The target is a bacterial ferritin family protein.

Target sequence: MTESKSLEIIKHAILLERRGRAFYRKVSEQTEDSAVREFFEMMAGEENKHISVLSEQYNLLQKEGHFSSAFSDISDTGATITEALSNEIKEKISAASYESAAISAAIGFEENAVKLYSSRADETEDPEEKKIYTWLANWERQHSKMLVEIDKALVETIWMDNKFWPF

Starting binder sequence: MSSAESSFEELIEEFLTEFRQDFKDILARVVDRLRRNGASDGTIEEVIEFFEEIWEDIRKELEEVFEEFEEEEQ

All structures and effects here are computed rather than measured, with each outcome drawn from a comparison of predicted interfaces.

The first step is D22E, and predicted binding is preserved. On the binder's first helix, D22 makes no lasting contact, while the longer glutamate forms a salt bridge with the target's R19 and a hydrogen bond with its N112. These bring no clear advantage, so the starting design remains the baseline.

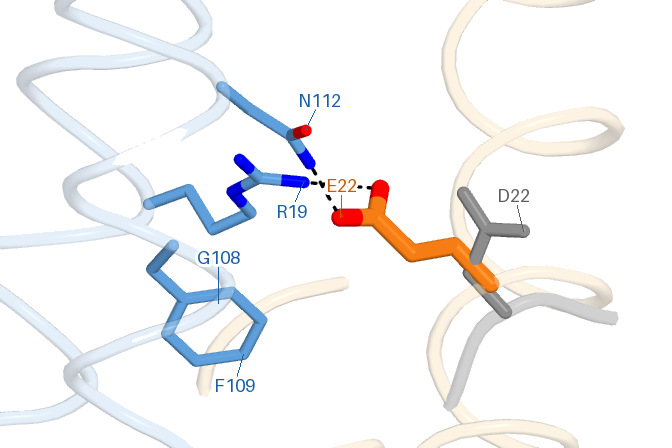
D22E beside the target's R19, F109 and N112, with the old side chain gray, the new one orange and target residues blue. The close-ups each come from a single predicted structure, whose polar contacts are dashed; the text follows the consensus of the predictions, so the two can differ.

Next come V30Q, R33H and T43L, which together rank about level with the baseline for predicted binding. Q30 stays against the target's A101 and adds a hydrogen bond to its S104, and L43, on the second helix, settles against the target's A96. H33, however, loses arginine's salt bridge to the target's D151. Gains and losses may cancel, and the baseline stays.

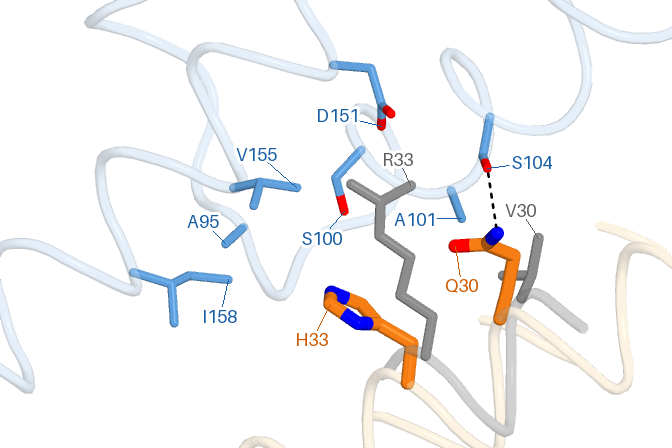
V30Q and R33H near the target's A101, S104 and D151.

With I26W, R33N and F50L, predicted binding suffers. The bulky W26 keeps the target's A105 but loses its F109, and N33 gives up the salt bridge to the target's D151. On the second helix, the smaller L50 no longer reaches the target's V27. Any of these losses could matter, and the edits are dropped.

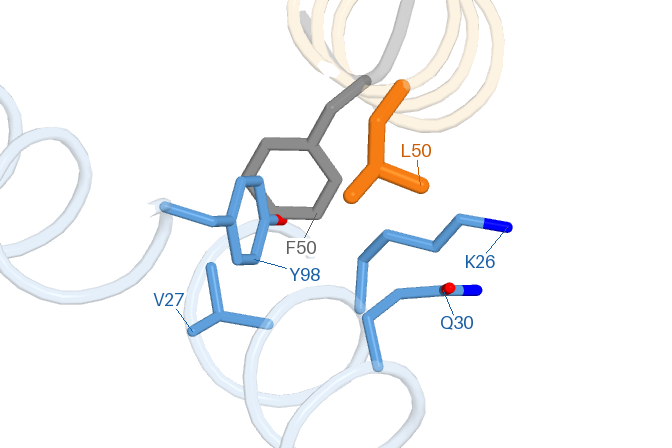
F50L beside the target's V27, Q30 and Y98.

Binding under S3E is expected to hold steady. Near the binder's N-terminus, neither serine nor glutamate makes lasting contact with the target, so the baseline stands.

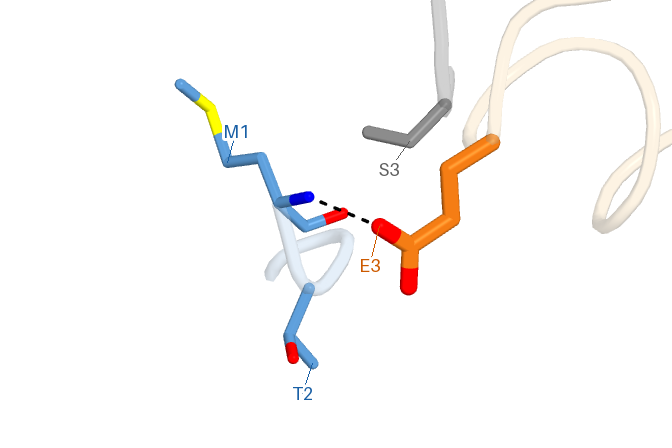
S3E near the target's M1 and T2.

Benchmarked against the baseline, the N37R variant ranks higher for predicted binding. At the end of the first helix, asparagine only rests against the target's I158. Arginine keeps that contact and adds a hydrogen bond to the target's S100 and a salt bridge to its D151. A long, positive side chain seems well suited to reaching this acidic spot. N37R joins the baseline.

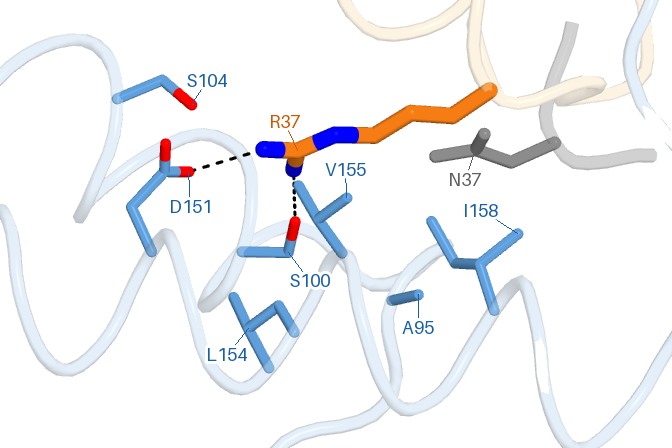
N37R among the target's S100, D151 and I158.

When V30Y, D57H and E68L go in, modelled binding weakens. Y30 hydrogen-bonds to the target's S100 and the backbone of its A95 and S97, but loses valine's contacts with S104 and A105. On the second helix, H57 and L68 give up salt bridges to the target's K26 and R18. The binder also repositions, perhaps to fit the large ring. These edits are set aside.

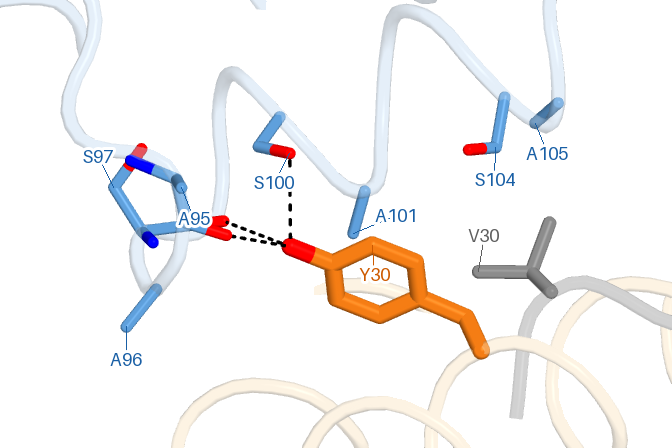
V30Y near the target's A95, S97, S100 and A101.

Binding under E53Q, I58W and F69Q, all on the second helix, is predicted to be severely impaired. Q53 loses only a faint contact with the target's K26, and W58 meets the target's R19 as isoleucine does. The clearest loss is at binder position 69, where phenylalanine nestles among the target's K11, I14, L15 and Y58 and polar glutamine only brushes the patch. That is a likely cause, though not an isolated one. The baseline is unchanged.

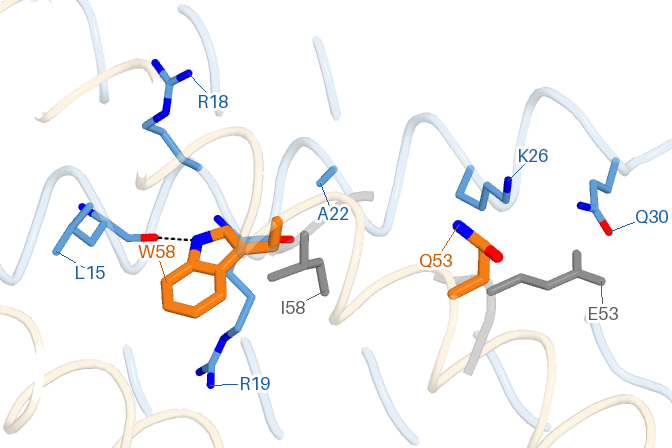
I58W and E53Q near the target's R19, A22 and K26.

The variant with R33E, L34N and F50Y ranks far below the baseline for predicted binding. Reversing the charge at binder position 33 removes a salt bridge to the target's acidic D151 and a hydrogen bond to its S104. N34 puts a polar group beside target alanines, Y50 loses the target's V27, and the binder shifts. None is kept.

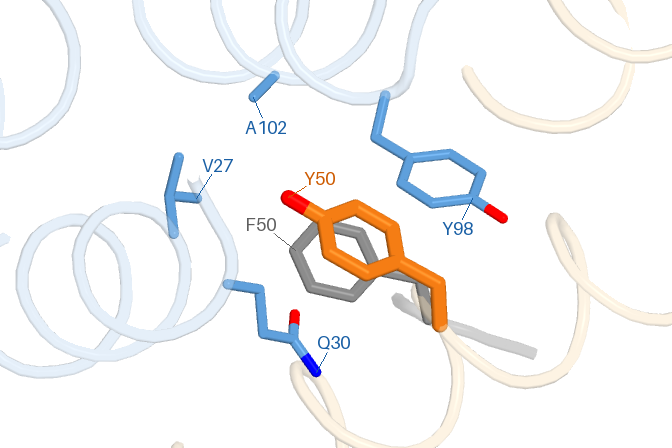
F50Y beside the target's V27, Q30 and Y98.

With F15N, F69V and E73M, computed binding falls sharply. N15 still meets the target's H12 and L15, even adding a hydrogen bond to H12. But the small V69 leaves the hydrophobic patch, and M73 loses glutamate's salt bridge to the target's K11 and hydrogen bond to its Y58. Loosening this end of the second helix probably contributes, and the edits are discarded.

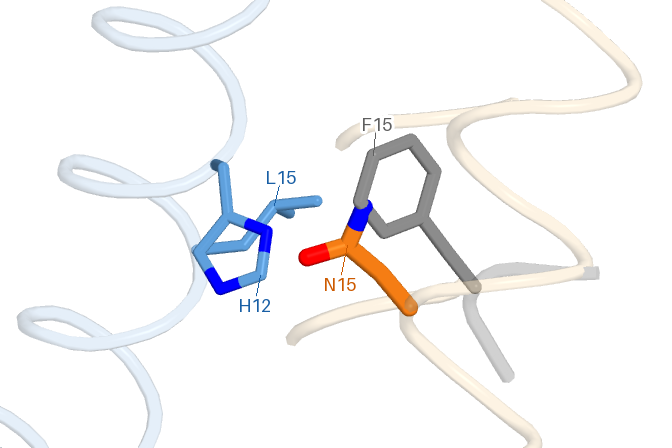
F15N beside the target's H12 and L15.

Binding under E18F, D22E and F23L, all on the first helix, is predicted to improve. F18 lies against the target's H12, where glutamate made no lasting contact. In this baseline, D22 already bonds to the target's R19 and N112; E22 keeps those links and also leans on the target's F109, from which the binder's L23 largely withdraws.

D22E alone was neutral on the earlier baseline, so the new aromatic contact is a plausible contributor, but no variant isolates it. All three edits join the baseline.

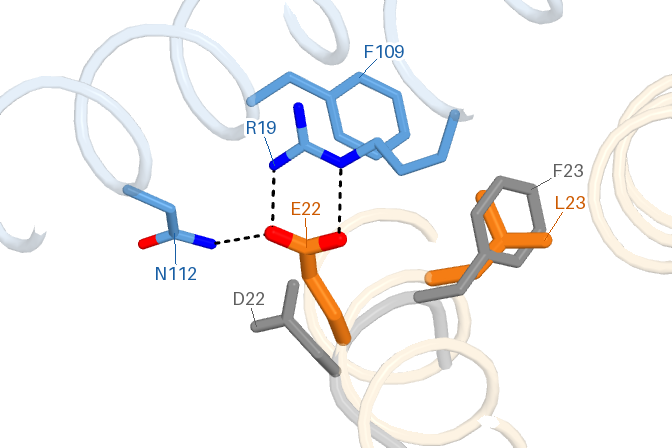
D22E and F23L beside the target's R19, F109 and N112.

Against this new baseline, the variant with F19V, I54L and K60E ranks lower for predicted binding. The binder's F19 spans the target's L15, L16 and R19, while the smaller valine keeps only R19. L54 holds the target's F23 but loses its K26, and binder position 60 stays out of contact. Thinner hydrophobic packing may explain the decline, and the baseline stays.

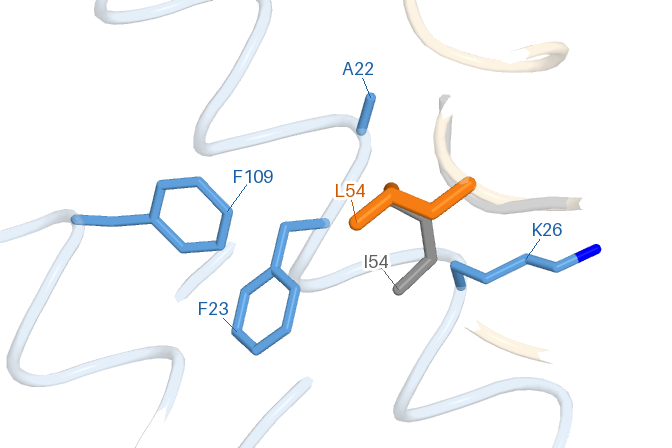
I54L near the target's F23 and K26.

With S3E, E13K and E72A, predicted binding suffers badly. Binder positions 3 and 13 have no lasting contact before or after. Near the C-terminus, E72 lies against the target's Y58, which alanine only grazes, and the binder's E64 also loses its salt bridge to the target's R18. These changes do not fully explain so large a drop. The edits are left behind.

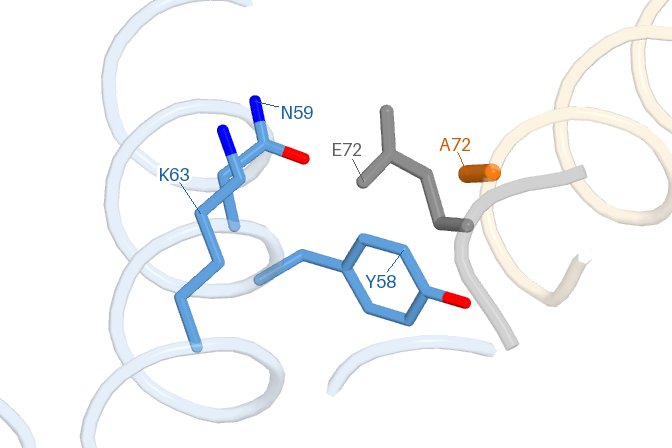
E72A near the target's Y58 and N59.

Binding under I58V is predicted to be impaired. Both side chains meet the target's R19 from the middle of the second helix. Elsewhere, though, the binder's F18 loses the target's H12, and its F19 loses the target's L15 and L16. Removing one carbon may subtly change how the helices sit, so isoleucine stays.

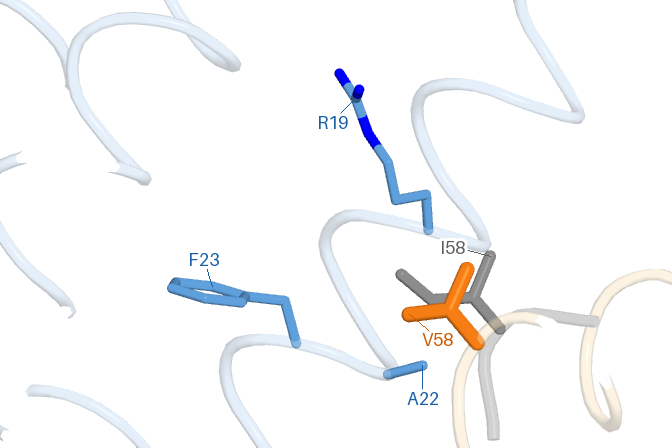
I58V beside the target's R19, A22 and F23.

The I12L variant ranks roughly equal to the baseline for predicted binding. Neither side chain at this first-helix position has a lasting hold on the target, which fits the neutral result. I12 is retained.

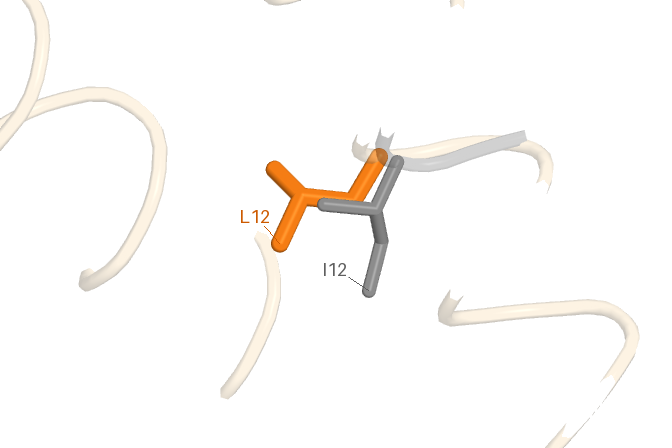
I12L, with no target residue close enough to be drawn.

With F15S, R37F and T43L, modelled binding declines. S15 hydrogen-bonds to the target's H12 but loses the ring's packing against H12 and L15. F37 touches the target's I158 but cannot replace arginine's salt bridge to D151 or its hydrogen bond, in this baseline, to the A95 backbone. L43 gains contact with the target's A96 and S97, apparently too little to compensate. The baseline holds.

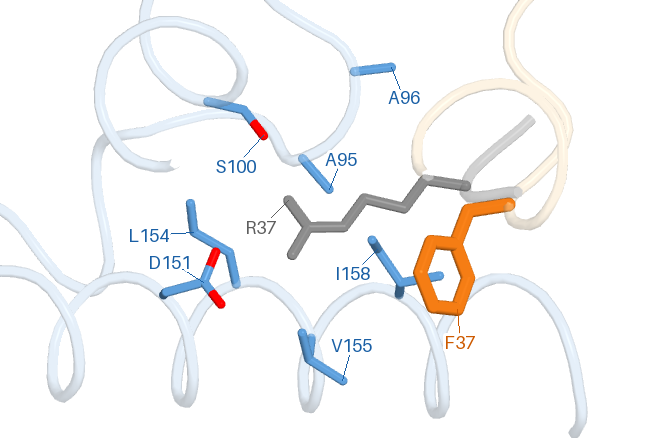
R37F near the target's A95, D151 and I158.

Binding under F18N, F19V and E22I is expected to weaken. N18 leaves the target's H12, and V19 loses the target's L15 and L16 while picking up its F109. I22 keeps the F109 contact but cannot bond to the target's R19 or N112. With both aromatic and polar contacts lost, the cause cannot be pinned to one edit, and none is kept.

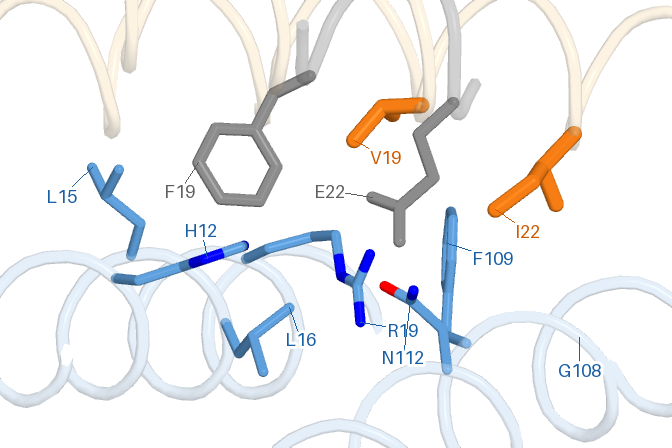
F19V and E22I among the target's L15, L16, R19, F109 and N112.

The best design overall carries E18F, D22E, F23L and N37R. It ranks far above the start for predicted binding, and its interface is modelled with confidence.

Final binder sequence: MSSAESSFEELIEEFLTFFRQELKDILARVVDRLRRRGASDGTIEEVIEFFEEIWEDIRKELEEVFEEFEEEEQ

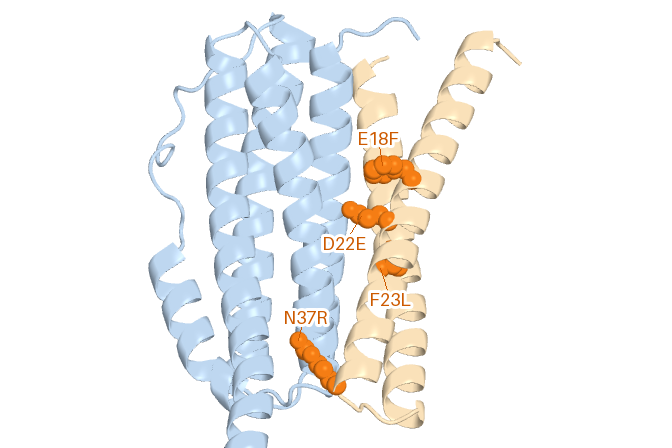
The final complex, with the target pale blue, the binder pale orange and side chains that differ from the start as orange spheres.

On the first helix, the predictions favor phenylalanines at binder positions 15, 18 and 19 over the target's H12, L15 and L16, and an acid at 22 facing its R19 and N112. Medium-sized hydrophobic residues at 26, 30 and 34 cover the target's alanine-rich surface. Arginines at 33 and 37 meet the target's D151, with R37 the only gain traced to a single edit.

On the second helix, they favor the binder's F50 against the target's V27 and Y98, I54 against its F23, I58 against its R19, and F69 in the patch around its I14, L15 and Y58. Acids at binder positions 53, 57, 61, 64, 68 and 73 complement the target's K26, R18, R21, R25 and K11, while the binder's E72 rests on the target's Y58.

The predictions argue against shortening the binder's I58, shrinking its contacting aromatics, putting large rings at 26 or 30, stripping away its salt-bridging acids, or placing a negative charge near the target's D151. Apart from I58, these warnings come from combined edits, so they are less certain for any one position.